The target, a domain-sized sequence from the Gag-pol polyprotein of Dreissena polymorpha: MIREVTTNDQIKLSTRIPTLPSFDGKNFEEWKLEAVCMMRTGLYSDYAVSQAIRNSLKGDTRRILLTIKPSESAEEFIAKMTEKFGEMKSGERIV

The starting design, an 82-residue minibinder: SNSEKRMAKYFKRFAKHLAKYLKKVKNPKAQKIVKKVEKVVDEMENGKASLEEIERAAMMARKALNEYGSPKEFQKFLDDFV

Here is the predicted structure of the unmutated complex.
């Protein structure tokens, strides 16, 4: 439905890259929840969220970076991660 | 709704952290918002608030901290939020 009240509040965005939990190929659903919640706080630019996602990837999961285009938003980045690491469940892939 | 409950828990933590910093702002309007936010947090802790309610309270507090807090206070809030 509707995102938060306004994106104009982003004038006072953080200048820091936020921290997400490390993702090593396990607990993807828990990692994704943290990433989605972080995005919905509106505290961080798309670039900052994308960098946080990149920084959170450990080990073999970093291979997904080869498929991420510079033009892709943090939402698109998460969508690709969901495609690669998500589990097939009735109704669970769309959140 | 397990995902919804976990998201609500995240936004409860976010709202509590925002309120903690907003309390430090010497402004009556900010303090009025703190009271509203703390009420919703208490309701969430008692299982009586929805994800929408706690998320809305968090966004209200964020907007208030943005508006009434100094840039330095806002940055400190961001540095402490985990």
């Amino acid at each position: 439905m509707i995102r938060e009240v306004t994106t104009n509040d982003q004038i006072k965005l953080s200048t820091r890259i936020p921290t997400l939990p490390s993702f090593d190929g396990k607990n993807f659903e828990e990692w994704k929840l943290e990433a989605v919640c972080m995005m919905r706080t509106g505290l961080y630019s798309d670039y900052a969220v994308s960098q946080a996602i990149r920084n959170s990837l450990k080990g073999d999961t970093r291979r997904i970076l080869l498929t991420i285009k510079p033009s892709e938003s943090a939402e698109e980045f998460i969508a690709k991660m969901t495609e690669k690491f998500g589990e097939m469940k009735s109704g669970e892939r769309i959140v | 709704s397990n995902s919804e409950k976990r998201m609500a828990k995240y936004f409860k933590r976010f709202a509590k952290h925002l309120a903690k910093y907003l309390k430090k702002v010497k402004n009556p309007k900010a303090q009025k918002i703190v009271k509203k936010v703390e009420k919703v947090v208490d309701e969430m802790e008692n299982g009586k608030a929805s994800l929408e309610e706690i998320e809305r309270a968090a966004m209200m507090a964020r907007k208030a901290l943005n508006e009434y807090g100094s840039p330095k206070e806002f940055q400190k809030f961001l540095d402490d939020f985990v």

The site comprises a helical face of the target, including L33, E34, C37, R40 and T41, and loop residues such as K12, S14, R16, G42, L43 and Y44. Binder helix 1 lies along the helical face, helix 3 meets target residues 40 to 43, and helix 4 covers the loops. All structures and binding effects here are inferred by computation, not observed.

Each round alters the parent sequence, the best design up to that point. Swaps always refer to binder residues.

## Round 1: R6K/F74Q

Predicted binding is essentially unchanged. In helix 1, K6 keeps the arginine's contact with target L33 and forms a salt bridge with E30. In helix 4, Q74 only grazes target K12, which the phenylalanine rested against, and binder L78 loses target L43. Gains and losses may cancel, and the parent sequence stays.

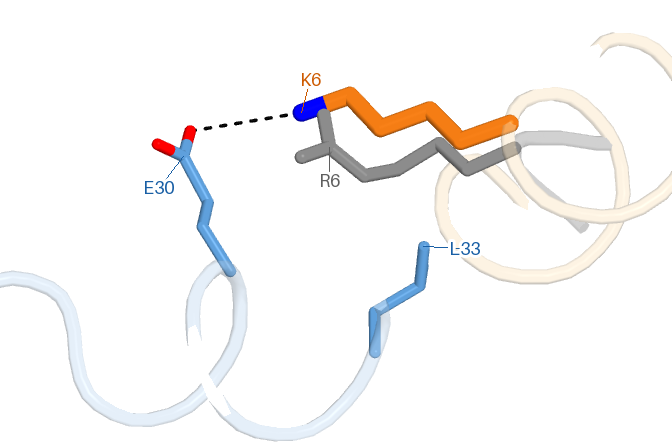
R6K near target E30 and L33, with the old side chain gray, the new one orange and target residues blue. Dashes in these pictures mark polar contacts in a single prediction; the description keeps to bonds found in a majority of the models.

## Round 2: F11Y/N66F

Predicted affinity falls sharply, and the complex cannot be modelled reliably. F11 in helix 1 lay against target C37 and R40, while N66 in helix 3 just brushed target K12. An added hydroxyl or a bulky new ring could be hard to accommodate, but the effects cannot be separated.

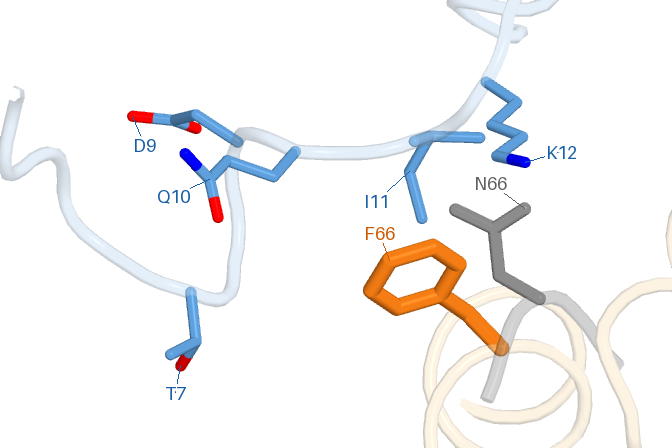
N66F with target Q10, I11 and K12.

## Round 3: Y10H/E55M

This pair is predicted to be severely damaging, leaving no dependable placement of the binder. Y10 in helix 1 spanned target E34, C37 and T41, and histidine offers a smaller ring. Methionine cannot reproduce the salt bridge from E55 in helix 3 to target R40.

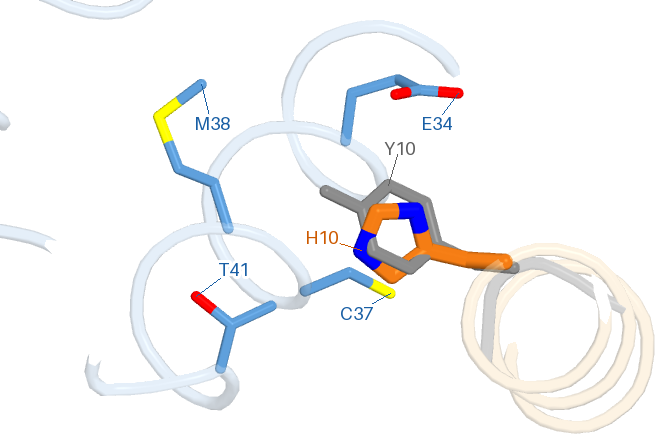
Y10H laid onto the earlier design's pose, with target E34, C37, M38 and T41.

## Round 4: R62P/F74I

Predicted binding is reduced, and the binder docks differently. R62 in helix 3 hydrogen-bonded to the backbone of target T41 and G42; proline cannot donate such bonds and tends to distort helices. P62 now meets target L33 and C37, while I74 trades target K12 for E29 and L33.

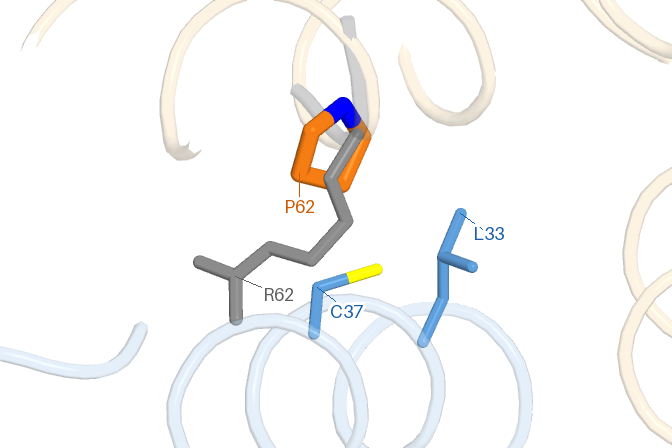
R62P with target L33 and C37, the old binder laid onto the new pose.

## Round 5: Y10V/D79N

These swaps are expected to reduce affinity greatly, and no trustworthy pose emerges. Valine lacks the reach of Y10 across the target helix. In helix 4, asparagine removes the charge with which D79 paired with target R16.

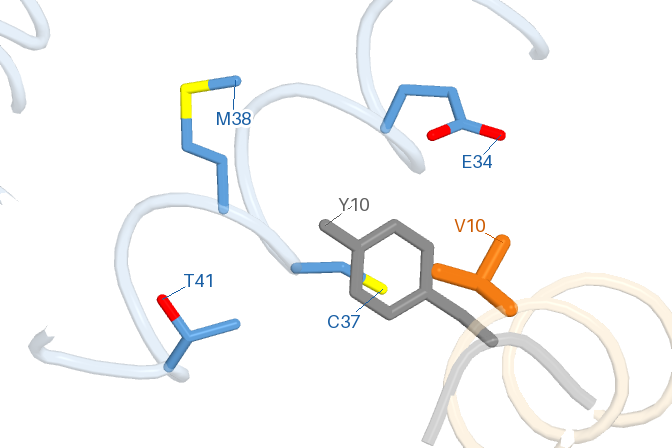
Y10V with target E34, C37, M38 and T41.

## Round 6: R62Y/Q75E

Predicted affinity drops steeply, with the binder's position uncertain. Tyrosine replaces the flexible arginine that bonded to the target backbone with a stiff ring. Q75 in helix 4 only skimmed target S14 and T15, so position 62 is the likelier cause, though the new negative charge may matter.

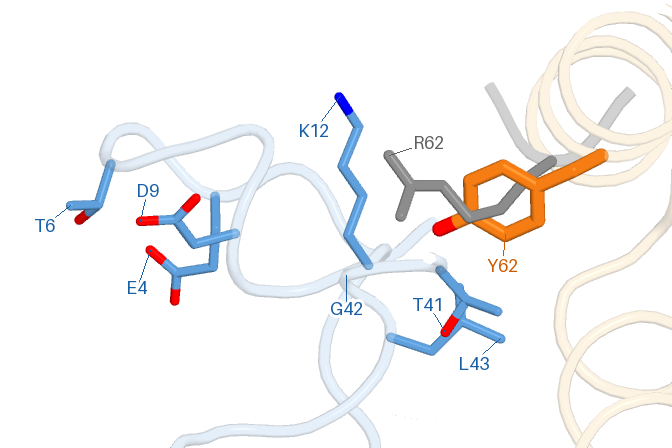
R62Y with target D9, K12, T41, G42 and L43.

## Round 7: M7E/R62M

Predicted binding is greatly reduced, without a credible docked structure. M7 in helix 1 covered target L33 and C37, a nonpolar patch that probably disfavors glutamate. Methionine at 62 retains length but gives up arginine's hydrogen-bond donors.

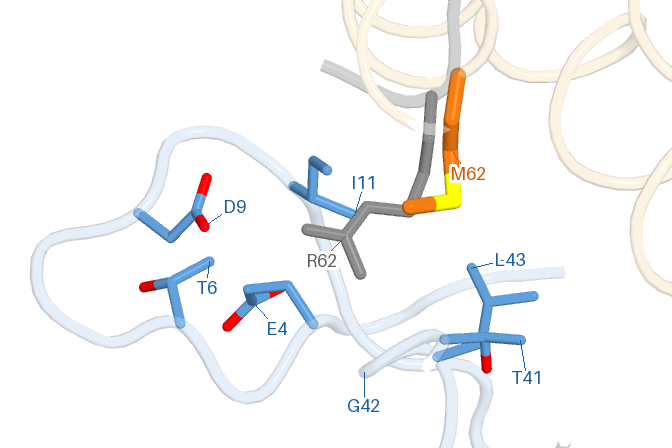
R62M with target D9, I11, T41, G42 and L43.

## Round 8: R6I/H17V

Predicted affinity rises. I6 meets target E30 and L33 as arginine did, and its nonpolar side chain may suit the leucine better. Position 17, also in helix 1, has no lasting target contact before or after. Elsewhere, binder S3 gains target L33, and the terminal V82 settles against target R16 and Y44. Neither swap can be credited alone, and both enter the parent sequence.

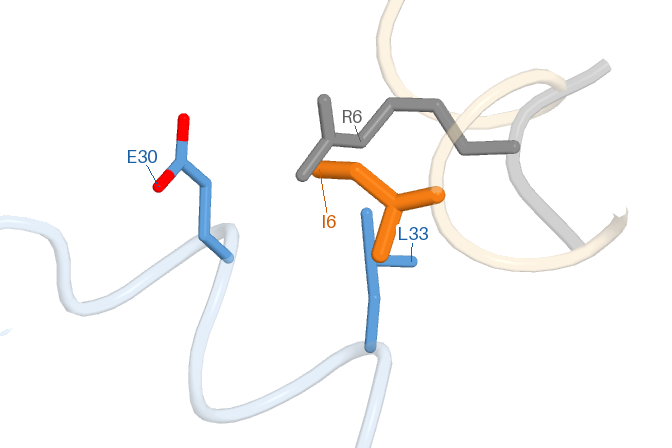
R6I with target E30 and L33.

## Round 9: S3E/Y10I

The combination is predicted to be highly damaging, and the docking becomes unreliable. S3 in helix 1 sat against target L33, where a charge may be unwelcome. Isoleucine removes the broad ring that Y10 laid over the target helix.

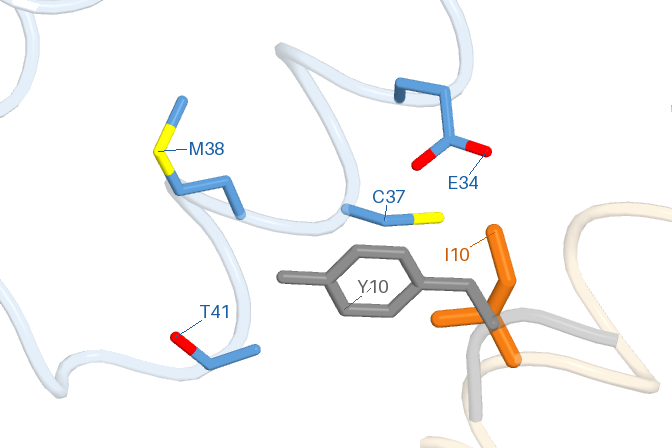
Y10I with target E34, C37, M38 and T41.

## Round 10: Y10K/L78N

Predicted affinity falls a long way. K10 forms a salt bridge with target E34 and keeps C37 but loses T41. In helix 4, N78 hydrogen-bonds to target S14 and Y44, giving up the leucine's contact with L43. Binder M7 shifts from target C37 to V36, I6 loses target E30, and R62 loses a salt bridge that the parent sequence makes with target D9. The new polar bonds apparently cannot repay these losses.

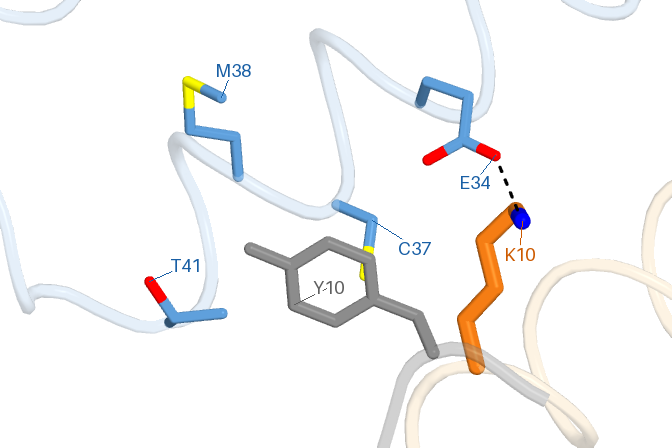
Y10K with target E34, C37, M38 and T41.

## Round 11: Y10V/F14V

A large reduction in affinity is expected, and the model finds no convincing complex. Y10 and F14, a turn apart in helix 1, both touched target T41, with F14 extending to L43. Valines probably leave this surface underfilled.

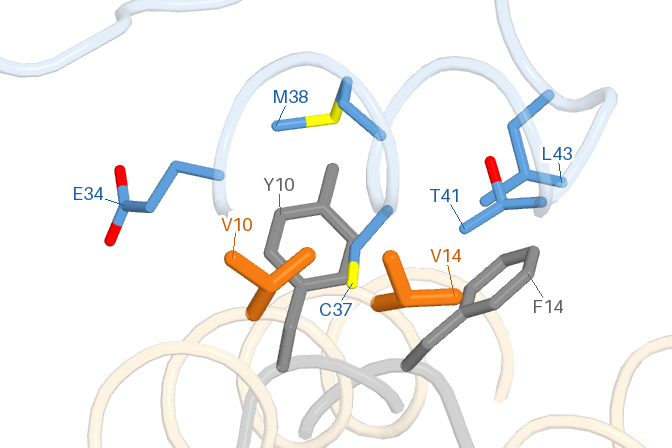
Y10V/F14V with target E34, C37, M38, T41 and L43.

## Round 12: F77Y/V82I

Predicted binding is much reduced, with no secure pose. F77 in helix 4 leaned on target L43, and V82 on target R16 and Y44. A hydroxyl in a nonpolar contact could be costly, but the contacts do not explain so large an effect from such modest swaps.

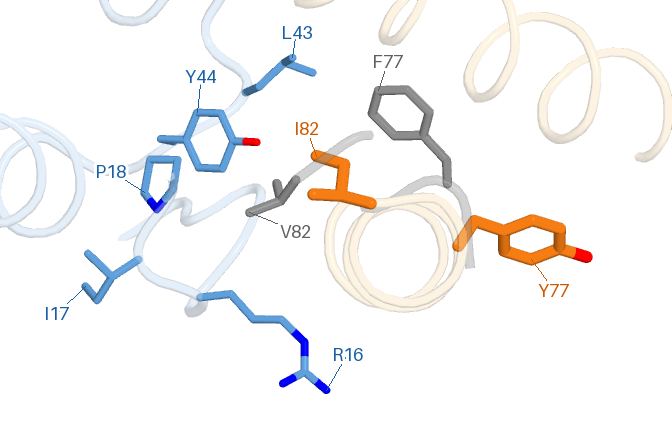
F77Y/V82I with target R16, L43 and Y44.

## Round 13: F14L/F77L

These swaps are predicted to be very damaging, and the binding geometry is unresolved. Both phenylalanines touched target L43. Leucine preserves their hydrophobicity, which suggests that ring size or shape matters in at least one of the two positions.

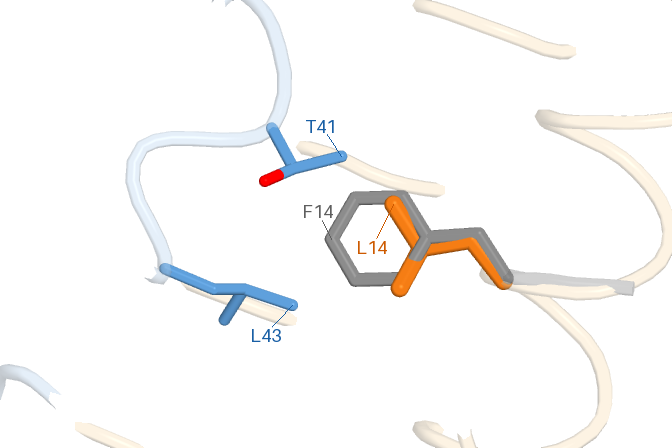
F14L with target T41 and L43.

## Round 14: G69A/V82Q

Predicted binding is improved. Loop residue 69, previously without a persistent contact, makes a backbone hydrogen bond to target K12, perhaps because alanine restrains the loop. Q82 stays against target Y44 and hydrogen-bonds to it and S14, leaving R16. Binder R62 and N66 gain bonds to the target K12 backbone, while R62 releases target D9. The swaps share the credit and join the parent sequence.

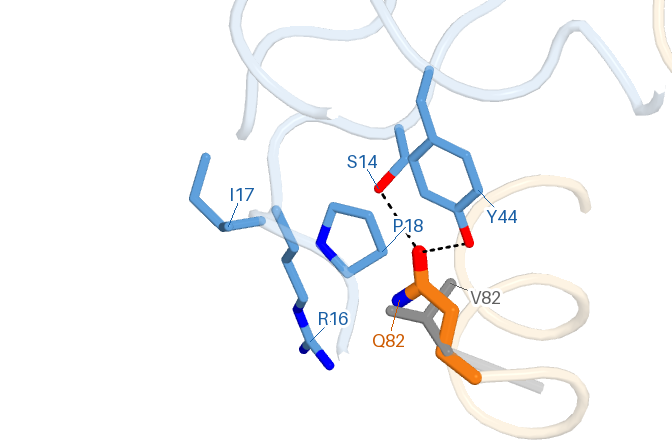
V82Q with target S14, R16 and Y44.

## Round 15: P28K/R62V

Predicted affinity falls. Position 28 in helix 2 makes no stable target contact with either residue. V62 cannot supply arginine's bonds to the backbone of target K12 and G42, and scarcely reaches L43. Binder N66 also loses its packing against target K12, and Q82 its bond to target Y44, suggesting that R62 supports the surrounding network.

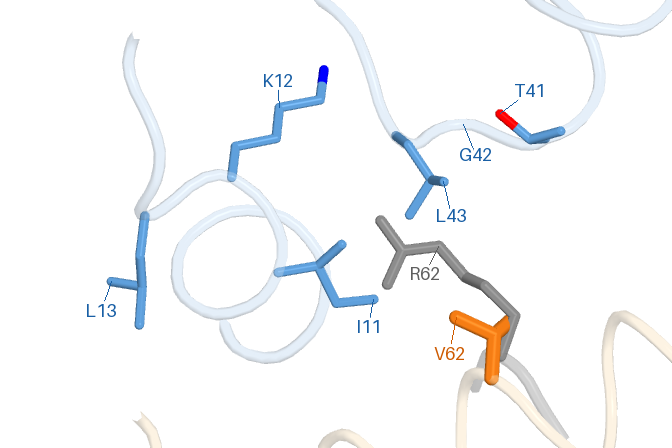
R62V with target K12, T41, G42 and L43.

## Round 16: Y10I/F14Y

The pair is expected to reduce affinity. I10 keeps only target C37, abandoning E34 and T41. Y14 preserves the ring contacts with target T41 and L43 and adds a hydrogen bond to the T41 backbone, which may soften the loss. Binder S3 leaves target L33, and Q82 no longer rests against target Y44.

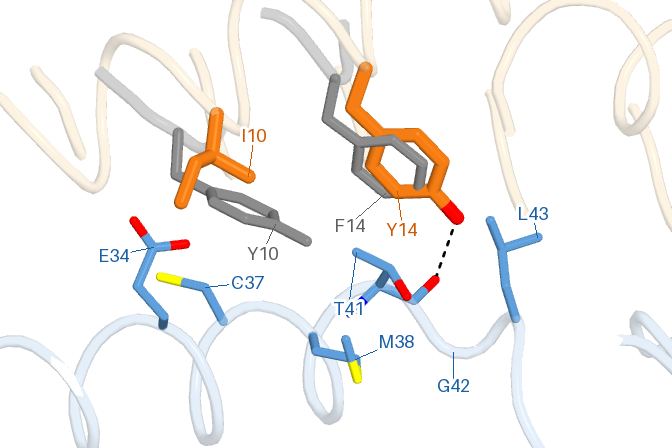
Y10I/F14Y with target E34, C37, T41 and L43.

## What the predictions favor

The best design comes from round 14 and carries R6I/H17V/G69A/V82Q: SNSEKIMAKYFKRFAKVLAKYLKKVKNPKAQKIVKKVEKVVDEMENGKASLEEIERAAMMARKALNEYASPKEFQKFLDDFQ

Its interface is modelled with confidence, and its predicted binding is greatly improved over the start.

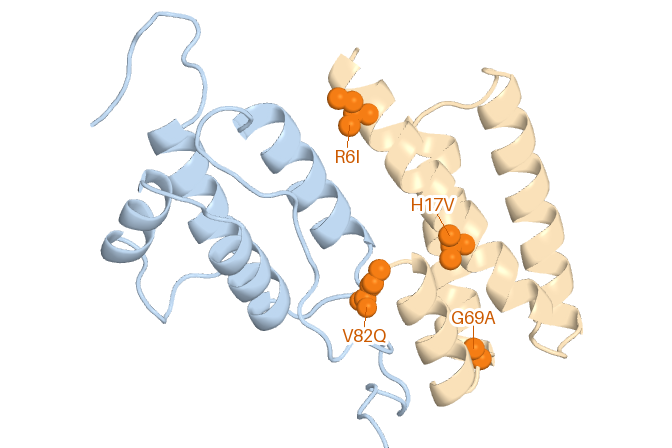
The final complex, with the target pale blue, the binder pale orange and side chains that differ from the start as orange spheres.

Since all swaps came in pairs, individual preferences remain inferences. Along the target helix, the predictions favor nonpolar I6 and M7 over target L33, and aromatic Y10, F11 and F14 across target C37 to L43. Binder F77, L78 and F81 complete the hydrophobic cover of target L43, and E55 supplies an acid for target R40.

At the target loops, the predictions favor hydrogen bonding: a long donor, R62, for the K12 and G42 backbone, N66 and the A69 backbone near K12, and the amide of Q82 for S14 and Y44.

They argue most consistently against replacing Y10 or R62, as every such variant has lower predicted affinity. Shrinking the rings at binder positions 14 and 77, placing acids beside target L33, and trading hydrophobic coverage for polar bonds also look unfavorable.